# An antibody Fv against a bacterial cupin domain

The target was a bacterial cupin domain-containing protein: MKGGWFIGDFAPAAMRCAGAEVAVKHVRAGTHEPLHEHRLATEATVVVAGRIRIGGEEWRTGDIIVVLPHTKTDFTAITDAVLVVVKTPSVIGDKYAVALAPDQVGLG

The starting binder was an antibody Fv: VH: DVQLVESGGGLVQPGGSRKLSCAASGFTFSDYNMHWVRQAPEKGLEWVAYISSETLLIYYADTVKGRFTISRDNPKNTLFLQMTSLRSEDTAMYYCAREGANGKYYYHFIDVWGAGTTVTVSS VL: DIQLTQSPASLAVSLGQRVTISCRASESLEDFGGGGMQWYQQKPGQPPKLLIYAASNRFSGVPARFSGSGSGTDFSLNIHPVEEDDIAMYFCQQRGEESDTFGGGTKLEIK

Predicted complex (target, then binder):
Amino acid sequence: MKGGWFIGDFAPAAMRCAGAEVAVKHVRAGTHEPLHEHRLATEATVVVAGRIRIGGEEWRTGDIIVVLPHTKTDFTAITDAVLVVVKTPSVIGDKYAVALAPDQVGLG
Amino acid sequence: DVQLVESGGGLVQPGGSRKLSCAASGFTFSDYNMHWVRQAPEKGLEWVAYISSETLLIYYADTVKGRFTISRDNPKNTLFLQMTSLRSEDTAMYYCAREGANGKYYYHFIDVWGAGTTVTVSS
Amino acid sequence: DIQLTQSPASLAVSLGQRVTISCRASESLEDFGGGGMQWYQQKPGQPPKLLIYAASNRFSGVPARFSGSGSGTDFSLNIHPVEEDDIAMYFCQQRGEESDTFGGGTKLEIK
Repeated sequence: MKGGWFIGDFAPAAMRCAGAEVAVKHVRAGTHEPLHEHRLATEATVVVAGRIRIGGEEWRTGDIIVVLPHTKTDFTAITDAVLVVVKTPSVIGDKYAVALAPDQVGLG
Repeated sequence: DVQLVESGGGLVQPGGSRKLSCAASGFTFSDYNMHWVRQAPEKGLEWVAYISSETLLIYYADTVKGRFTISRDNPKNTLFLQMTSLRSEDTAMYYCAREGANGKYYYHFIDVWGAGTTVTVSS
Repeated sequence: DIQLTQSPASLAVSLGQRVTISCRASESLEDFGGGGMQWYQQKPGQPPKLLIYAASNRFSGVPARFSGSGSGTDFSLNIHPVEEDDIAMYFCQQRGEESDTFGGGTKLEIK
């Protein structure tokens, strides 16, 4: 399963599904995804273990973060973390990079 | 002072076992991810193993997978490397290493190294 | 696993000259917030010391004559002007998703 994605509209998958894609992700501290948005999918992230930052806020074990389509967001693992990520629907290529103004970046 | 002190090295026969220890002091050990890195005589550095601060993630170099086990005892400020099925290629200075971070940017790097302990695998 | 190829393996230069040490990764290094290339100096009989992290950031206390650059697959450590105290081995290192890798090392000597 590529990138921890085990459910979705792709192959290989443990379960093929057009309505959602699901991953279990193991991320080392400092892992970062730059500012991006989805245009069709809603993304839910469950913090199974560790601490992360999304949307300028810290989230920890047991927290669930939901990001709606067209919402600009980034991701940083503060500690080593384990996450479950759900996107609905399962859409190939729905992640778009966002150009940054200098004062909008937590990274300098 | 931040300090890492390795121990447990020495001479061991091929196929043998050895457990290395690293005593940490001068910092909150349980907040830090840790590494073992080795250096064969007159050779370069080889990363061996990684363990997260609360033992969430553990990774090994392919050359040691299945033979070495990294572990930590956070209350005792101690990092371990259990080595088994030792080969002559495992002969090296073994360094305990602390992973530091730049908090603002979450950049990670090895910022503290011990002086090392030598393991020699020879008949 | 990512392989790191350092060059040259060794070199000797005169005091005051510029040295450039190259490190090439077998795959592009994506920025993982803590990714990029680290550089370490190891003087004879000593453990390594951190010089540069995340390709271009000098660690605390490192002299300005050390600088780093690069992205993607190609990274460099630059030393200018070279001083006697710089006689050492130099190693690049990357921090991957499930492993770390060191380059083979570069020995710097003064003519």

Binder residues are marked HC (heavy chain) or LC (light chain), and unmarked residues belong to the target. Numbering is sequential along each chain. All complexes were modeled, and every outcome was predicted from them rather than measured.

## The site

The Fv began over two target loops carrying R28 and D80. R28 formed salt bridges with HC E99 and LC D100, hydrogen-bonded to the backbone of LC G96, and lay against HC Y50, HC L57, HC Y59 and LC R95. D80 sat among CDR-H2 side chains, while HC Y106 reached R53, T76 and I78.

## CDR-H2 and the CDR1 loops

With HC Y50R, predicted affinity fell sharply. The tyrosine had rested against R28 and D80 and hydrogen-bonded to D80, whereas the mutant could not be placed reliably. Arginine might pair with an aspartate, but here it probably brought positive charge too near R28 while giving up the ring. The starting design remained the parent.

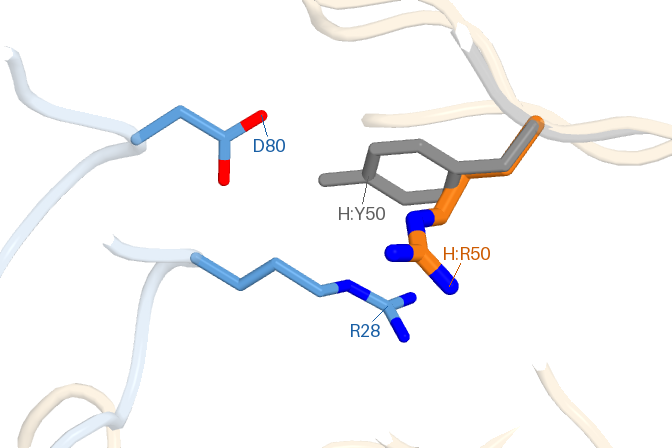
HC Y50R is laid onto the parent's pose beside R28 and D80, with the old side chain gray, the new one orange and target residues blue. Each close-up shows one of several predicted models, with close polar atoms joined by dashes; a bond that most other predictions lack is treated as absent in the text.

LC D31S ranked higher and became the parent. The aspartate had only grazed H32, and serine made no lasting contact. Elsewhere, HC S52 gained a hydrogen bond to D80, while the backbone bond between LC G34 and G30 disappeared. This exchange did not clearly explain the gain.

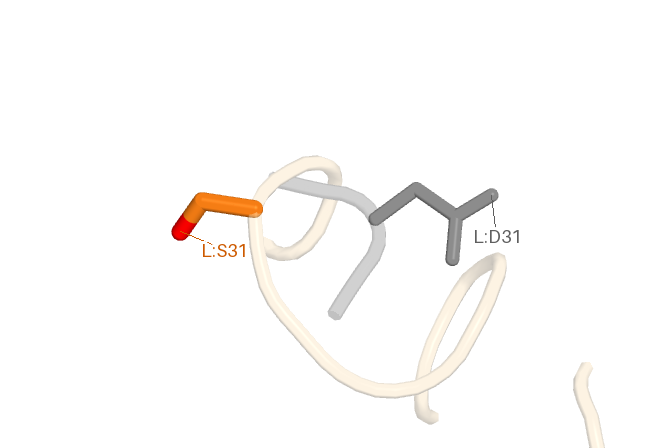
LC D31S is shown with no target residue near enough to draw.

HC Y50H with HC Y59D was predicted to be severely damaging. Both tyrosines had lain against R28, with HC Y50 also bonding to D80, and no dependable pose emerged without them. Shrinking the aromatic surface around R28 was a plausible cause, though the two effects could not be separated.

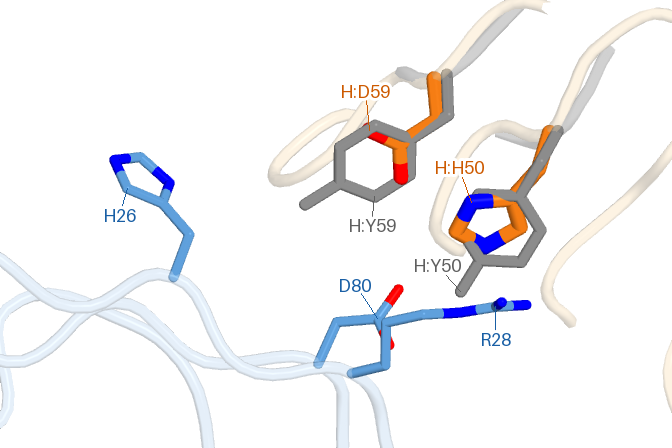
HC Y50H and HC Y59D appear with H26, R28 and D80.

HC L56K ranked far below the parent. Leucine had covered A49, D80, A81 and V82, but the lysine mutant found no convincing placement. Apart from D80, this patch was nonpolar, so burying a charged amine there probably cost more than any attraction to the aspartate returned.

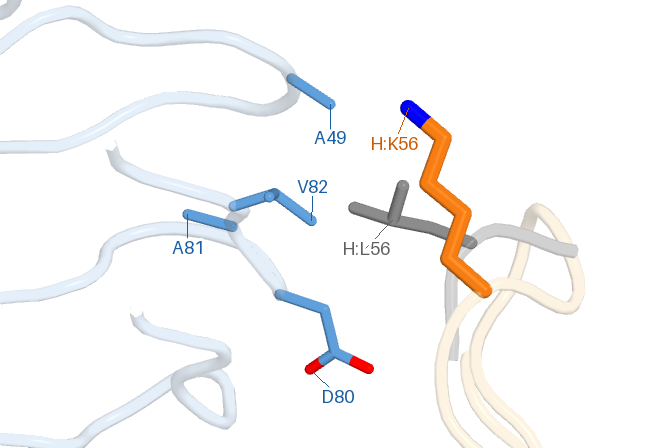
HC L56K is shown beside A49, D80, A81 and V82.

Predicted affinity was much lower for HC N33D. The asparagine had merely brushed A29 and D80, yet its replacement left the binding mode uncertain. Because the two side chains are nearly the same size, repulsion from D80 was the likeliest explanation. Even a light contact could evidently be sensitive to charge.

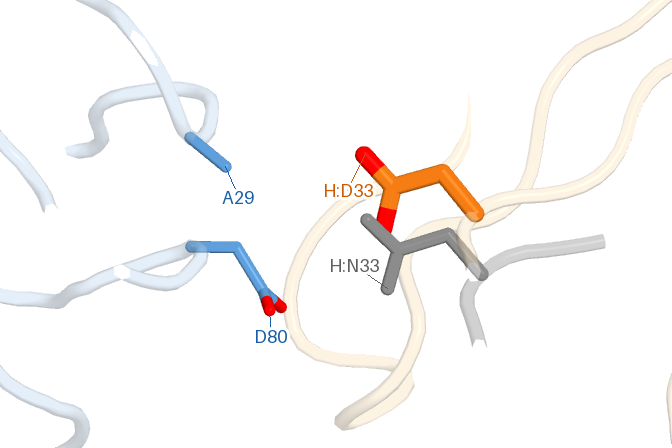
HC N33D appears with A29 and D80.

## The CDR3 loops and their surroundings

HC G103A was predicted to be advantageous and joined LC D31S in the parent. Glycine had made glancing contact with the target's G108, and alanine had no stable partner. The contacts offered no explanation, although alanine may have limited the flexibility of CDR-H3.

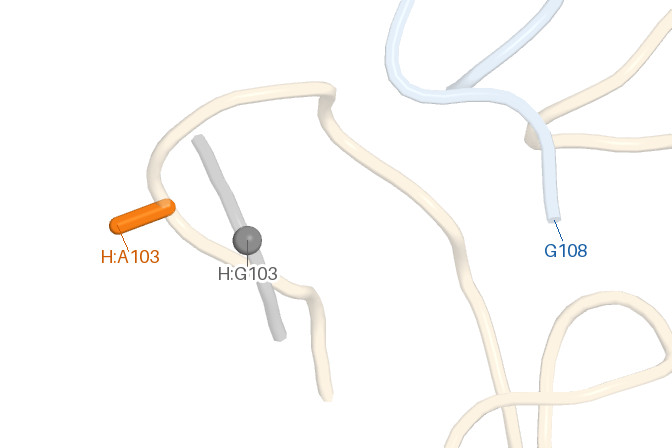
HC G103A is shown near the target's G108.

LC G96Q lowered predicted affinity and was dropped. The glycine backbone had hydrogen-bonded to R28, whereas glutamine kept no consistent contact. Glycine can adopt backbone shapes that other residues resist, and this bond may have depended on one.

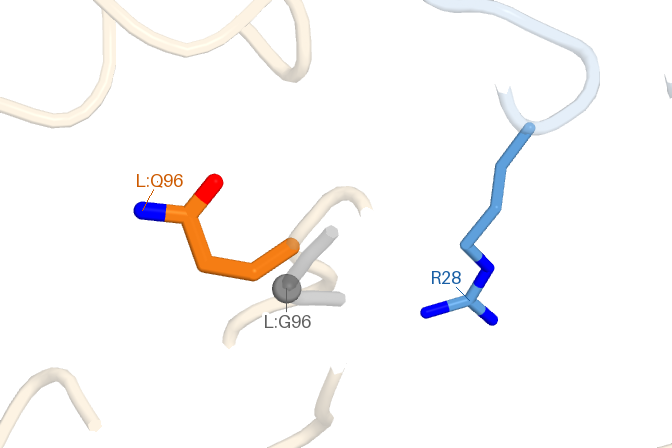
LC G96Q appears with R28.

The mutant combining HC L56Y and LC R95H ranked far lower. In the parent, the leucine had covered the patch around A81 and V82. The arginine had leaned on R28 despite their like charges and hydrogen-bonded to the A29 backbone. The mutant had no trustworthy pose. Any relief of repulsion was apparently outweighed by the bulkier tyrosine, the loss of the arginine's contacts, or both.

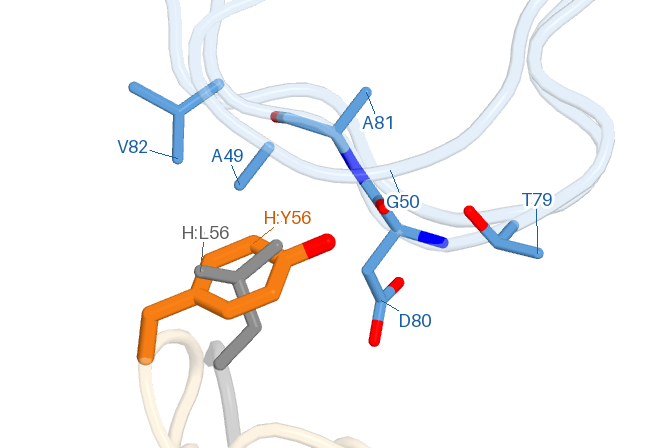
HC L56Y is shown with A49, G50, T79, D80, A81 and V82.

## The surface around R28 and D80

Together, HC Y50T, HC L56Y and LC A54Q were predicted to be damaging. Threonine scarcely reached R28 and lost the bond to D80, the new tyrosine only skimmed V82, and LC position 54 had no regular contact before or after. HC L57 lost its contact with R28, and HC E99 its salt bridge. New interactions of HC N33 with D80, HC L57 with V82 and LC F32 with T31 did not compensate. The hold on R28 seemed to have loosened, though no single mutation could be blamed.

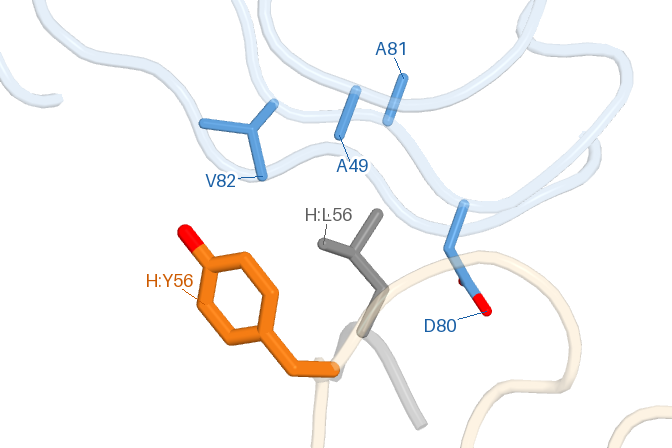
HC L56Y from the triple mutant appears with A49, D80, A81 and V82.

Predicted affinity fell steeply with HC Y59E. Tyrosine had pressed against R28, but glutamate formed no persistent contact despite its complementary charge. LC F32 picked up T31, and HC S52 lost its bond to D80. Already paired with acidic residues, R28 probably benefited more from a flat ring than from another carboxylate.

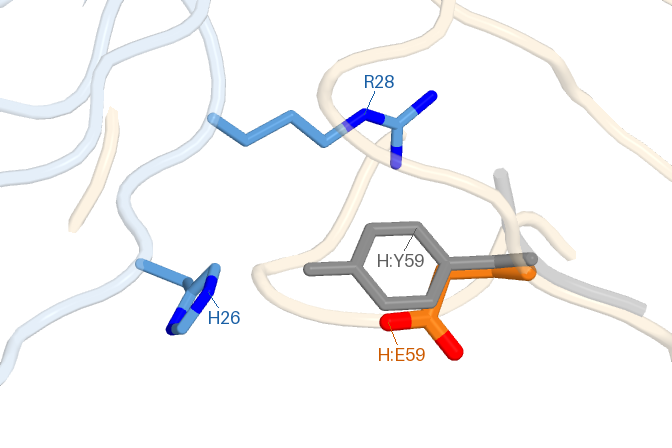
HC Y59E is shown beside H26 and R28.

HC L57F ranked lower than the parent. Leucine had touched H26, R28 and D80, whereas phenylalanine settled on D80, A81 and V82. HC L56 lost contact with D80 and HC S52 lost its hydrogen bond there, although LC F32 gained T31. The larger ring seemed to abandon H26 and R28 and intrude on its neighbor's patch.

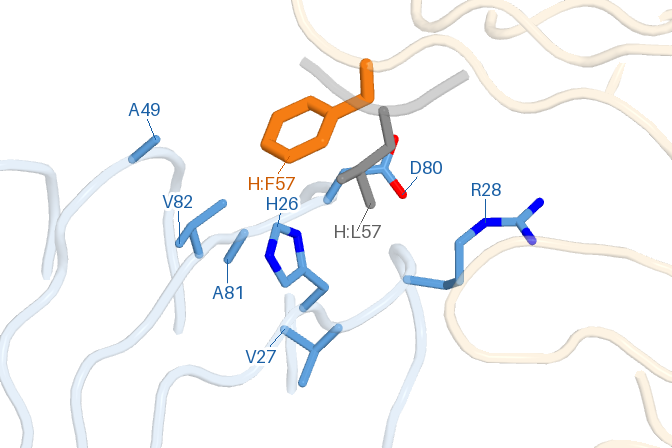
HC L57F appears with H26, V27, R28, A49, D80, A81 and V82.

HC Y50F was predicted to be highly damaging. The ring still met R28, but its packing and hydrogen bond with D80 were gone. D80 also lost its bond to HC S52 and gained one to HC N33. Since the mutation removed only the hydroxyl, it strongly suggested that this group's bond to D80 mattered and that a ring alone was insufficient.

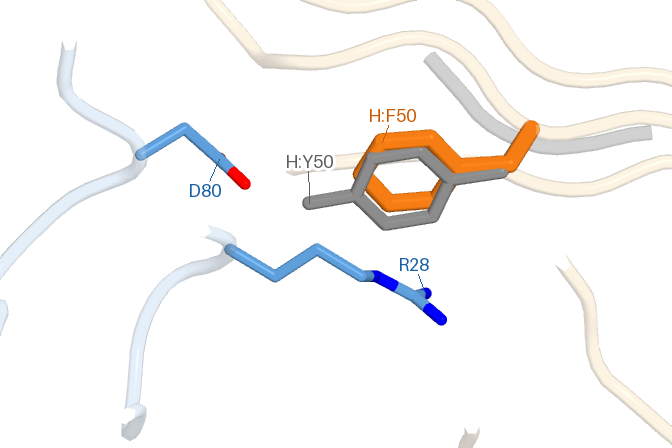
HC Y50F is shown with R28 and D80.

## The rim and the flanking strands

LC S56H was predicted to be tolerated, ranking about level with the parent, and was not retained. Neither serine nor histidine engaged the target steadily from this CDR-L2 position, consistent with the neutral result.

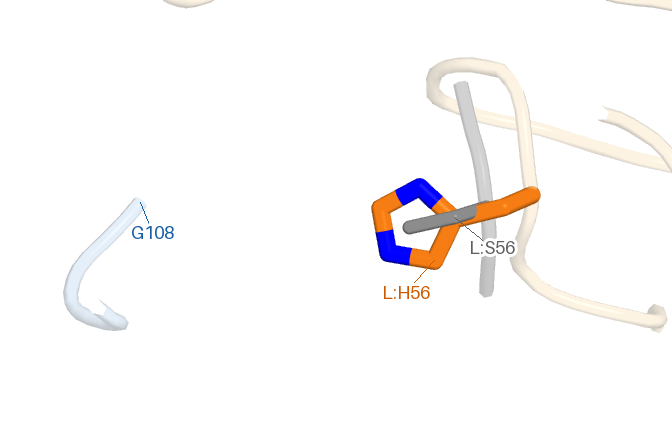
LC S56H appears with the target's G108.

With HC H108Y and LC G34D, predicted affinity rose, and both were carried forward. Histidine had contacted only A29, while the longer tyrosine spanned A29 and G30 and hydrogen-bonded to the I78 backbone. The backbone bond from LC G34 to G30, present again in this parent's model, was lost, and the aspartate found no regular partner. Instead, LC S31 made a backbone bond with H32, and LC F32 lay against G30 and T31. The gain could have come from the tyrosine's reach, the rearranged CDR-L1 contacts, or both.

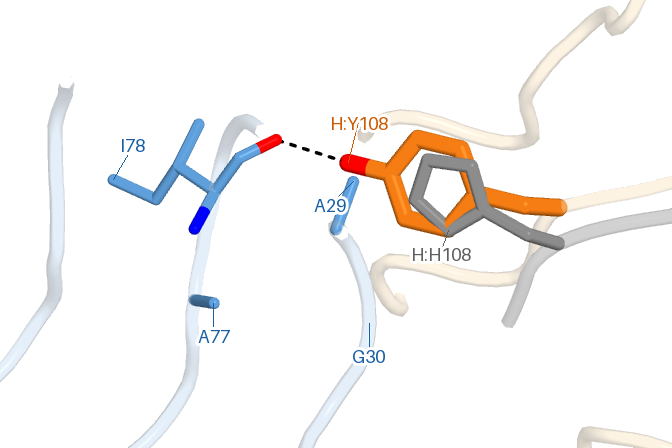
HC H108Y is shown with A29, G30, A77 and I78.

The mutant carrying HC L57H, HC Y107L and LC L29N ranked higher and replaced the parent. Histidine gave up the leucine's contact with R28 but stayed against H26 and D80 and hydrogen-bonded to both, which a phenylalanine ring could not do. The other two positions had no sustained target contact before or after. LC F32 gained packing against R28 as LC R95 lost it, HC Y106 regained packing against R53, and HC S52 lost its bond to D80. The polar ring offered the most direct explanation, but it was never tested alone.

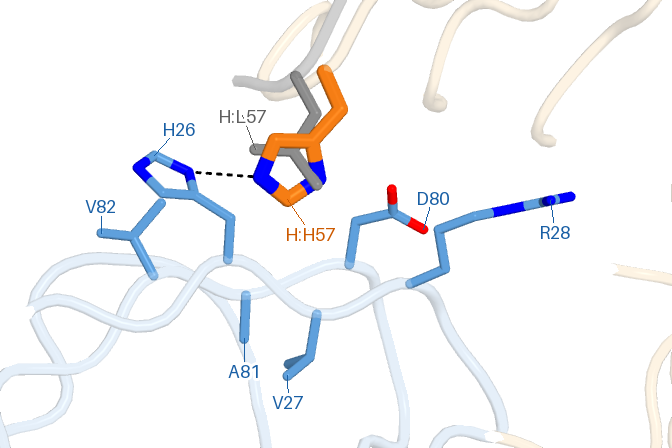
HC L57H appears with H26, V27, R28, D80, A81 and V82.

## The whole interface

That last mutant was the best design, with a confidently modeled interface and far higher predicted affinity than the start. It carried HC L57H, HC G103A, HC Y107L, HC H108Y, LC L29N, LC D31S and LC G34D.

Its sequence was: VH: DVQLVESGGGLVQPGGSRKLSCAASGFTFSDYNMHWVRQAPEKGLEWVAYISSETLHIYYADTVKGRFTISRDNPKNTLFLQMTSLRSEDTAMYYCAREGANAKYYLYFIDVWGAGTTVTVSS VL: DIQLTQSPASLAVSLGQRVTISCRASESNESFGDGGMQWYQQKPGQPPKLLIYAASNRFSGVPARFSGSGSGTDFSLNIHPVEEDDIAMYFCQQRGEESDTFGGGTKLEIK

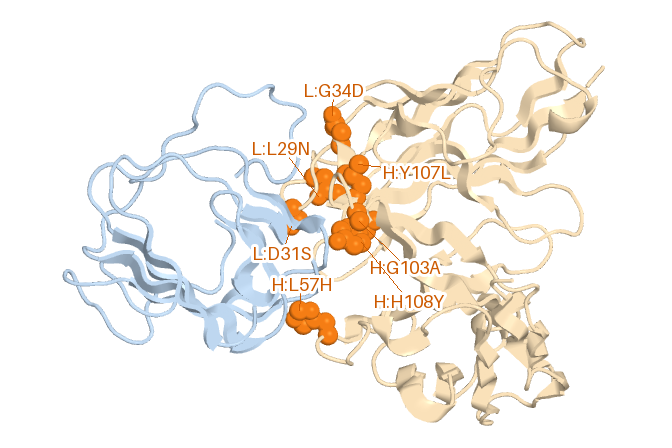
The final complex shows the target in pale blue and the binder in pale orange, with side chains that differ from the start as orange spheres.

The predictions favored a binder that enclosed R28 and offered hydrogen bonds to D80. That meant tyrosine at HC 50 for both ring and hydroxyl, tyrosine at HC 59, glycine at LC 96, and leucine at HC 56 over the nonpolar patch. HC E99 and LC D100 supplied salt bridges to R28, and HC Y106 held R53, though none of these was varied. Hydrogen-bonding rings, histidine at HC 57 and tyrosine at HC 108, were favored in combination with other mutations. Serine at LC 31 and alanine at HC 103 each helped as single changes.

The predictions disfavored new charges at HC 33, HC 50, HC 56 and HC 59, even with an opposite charge nearby on the target. They also went against phenylalanine at HC 57 and both combinations that put tyrosine at HC 56.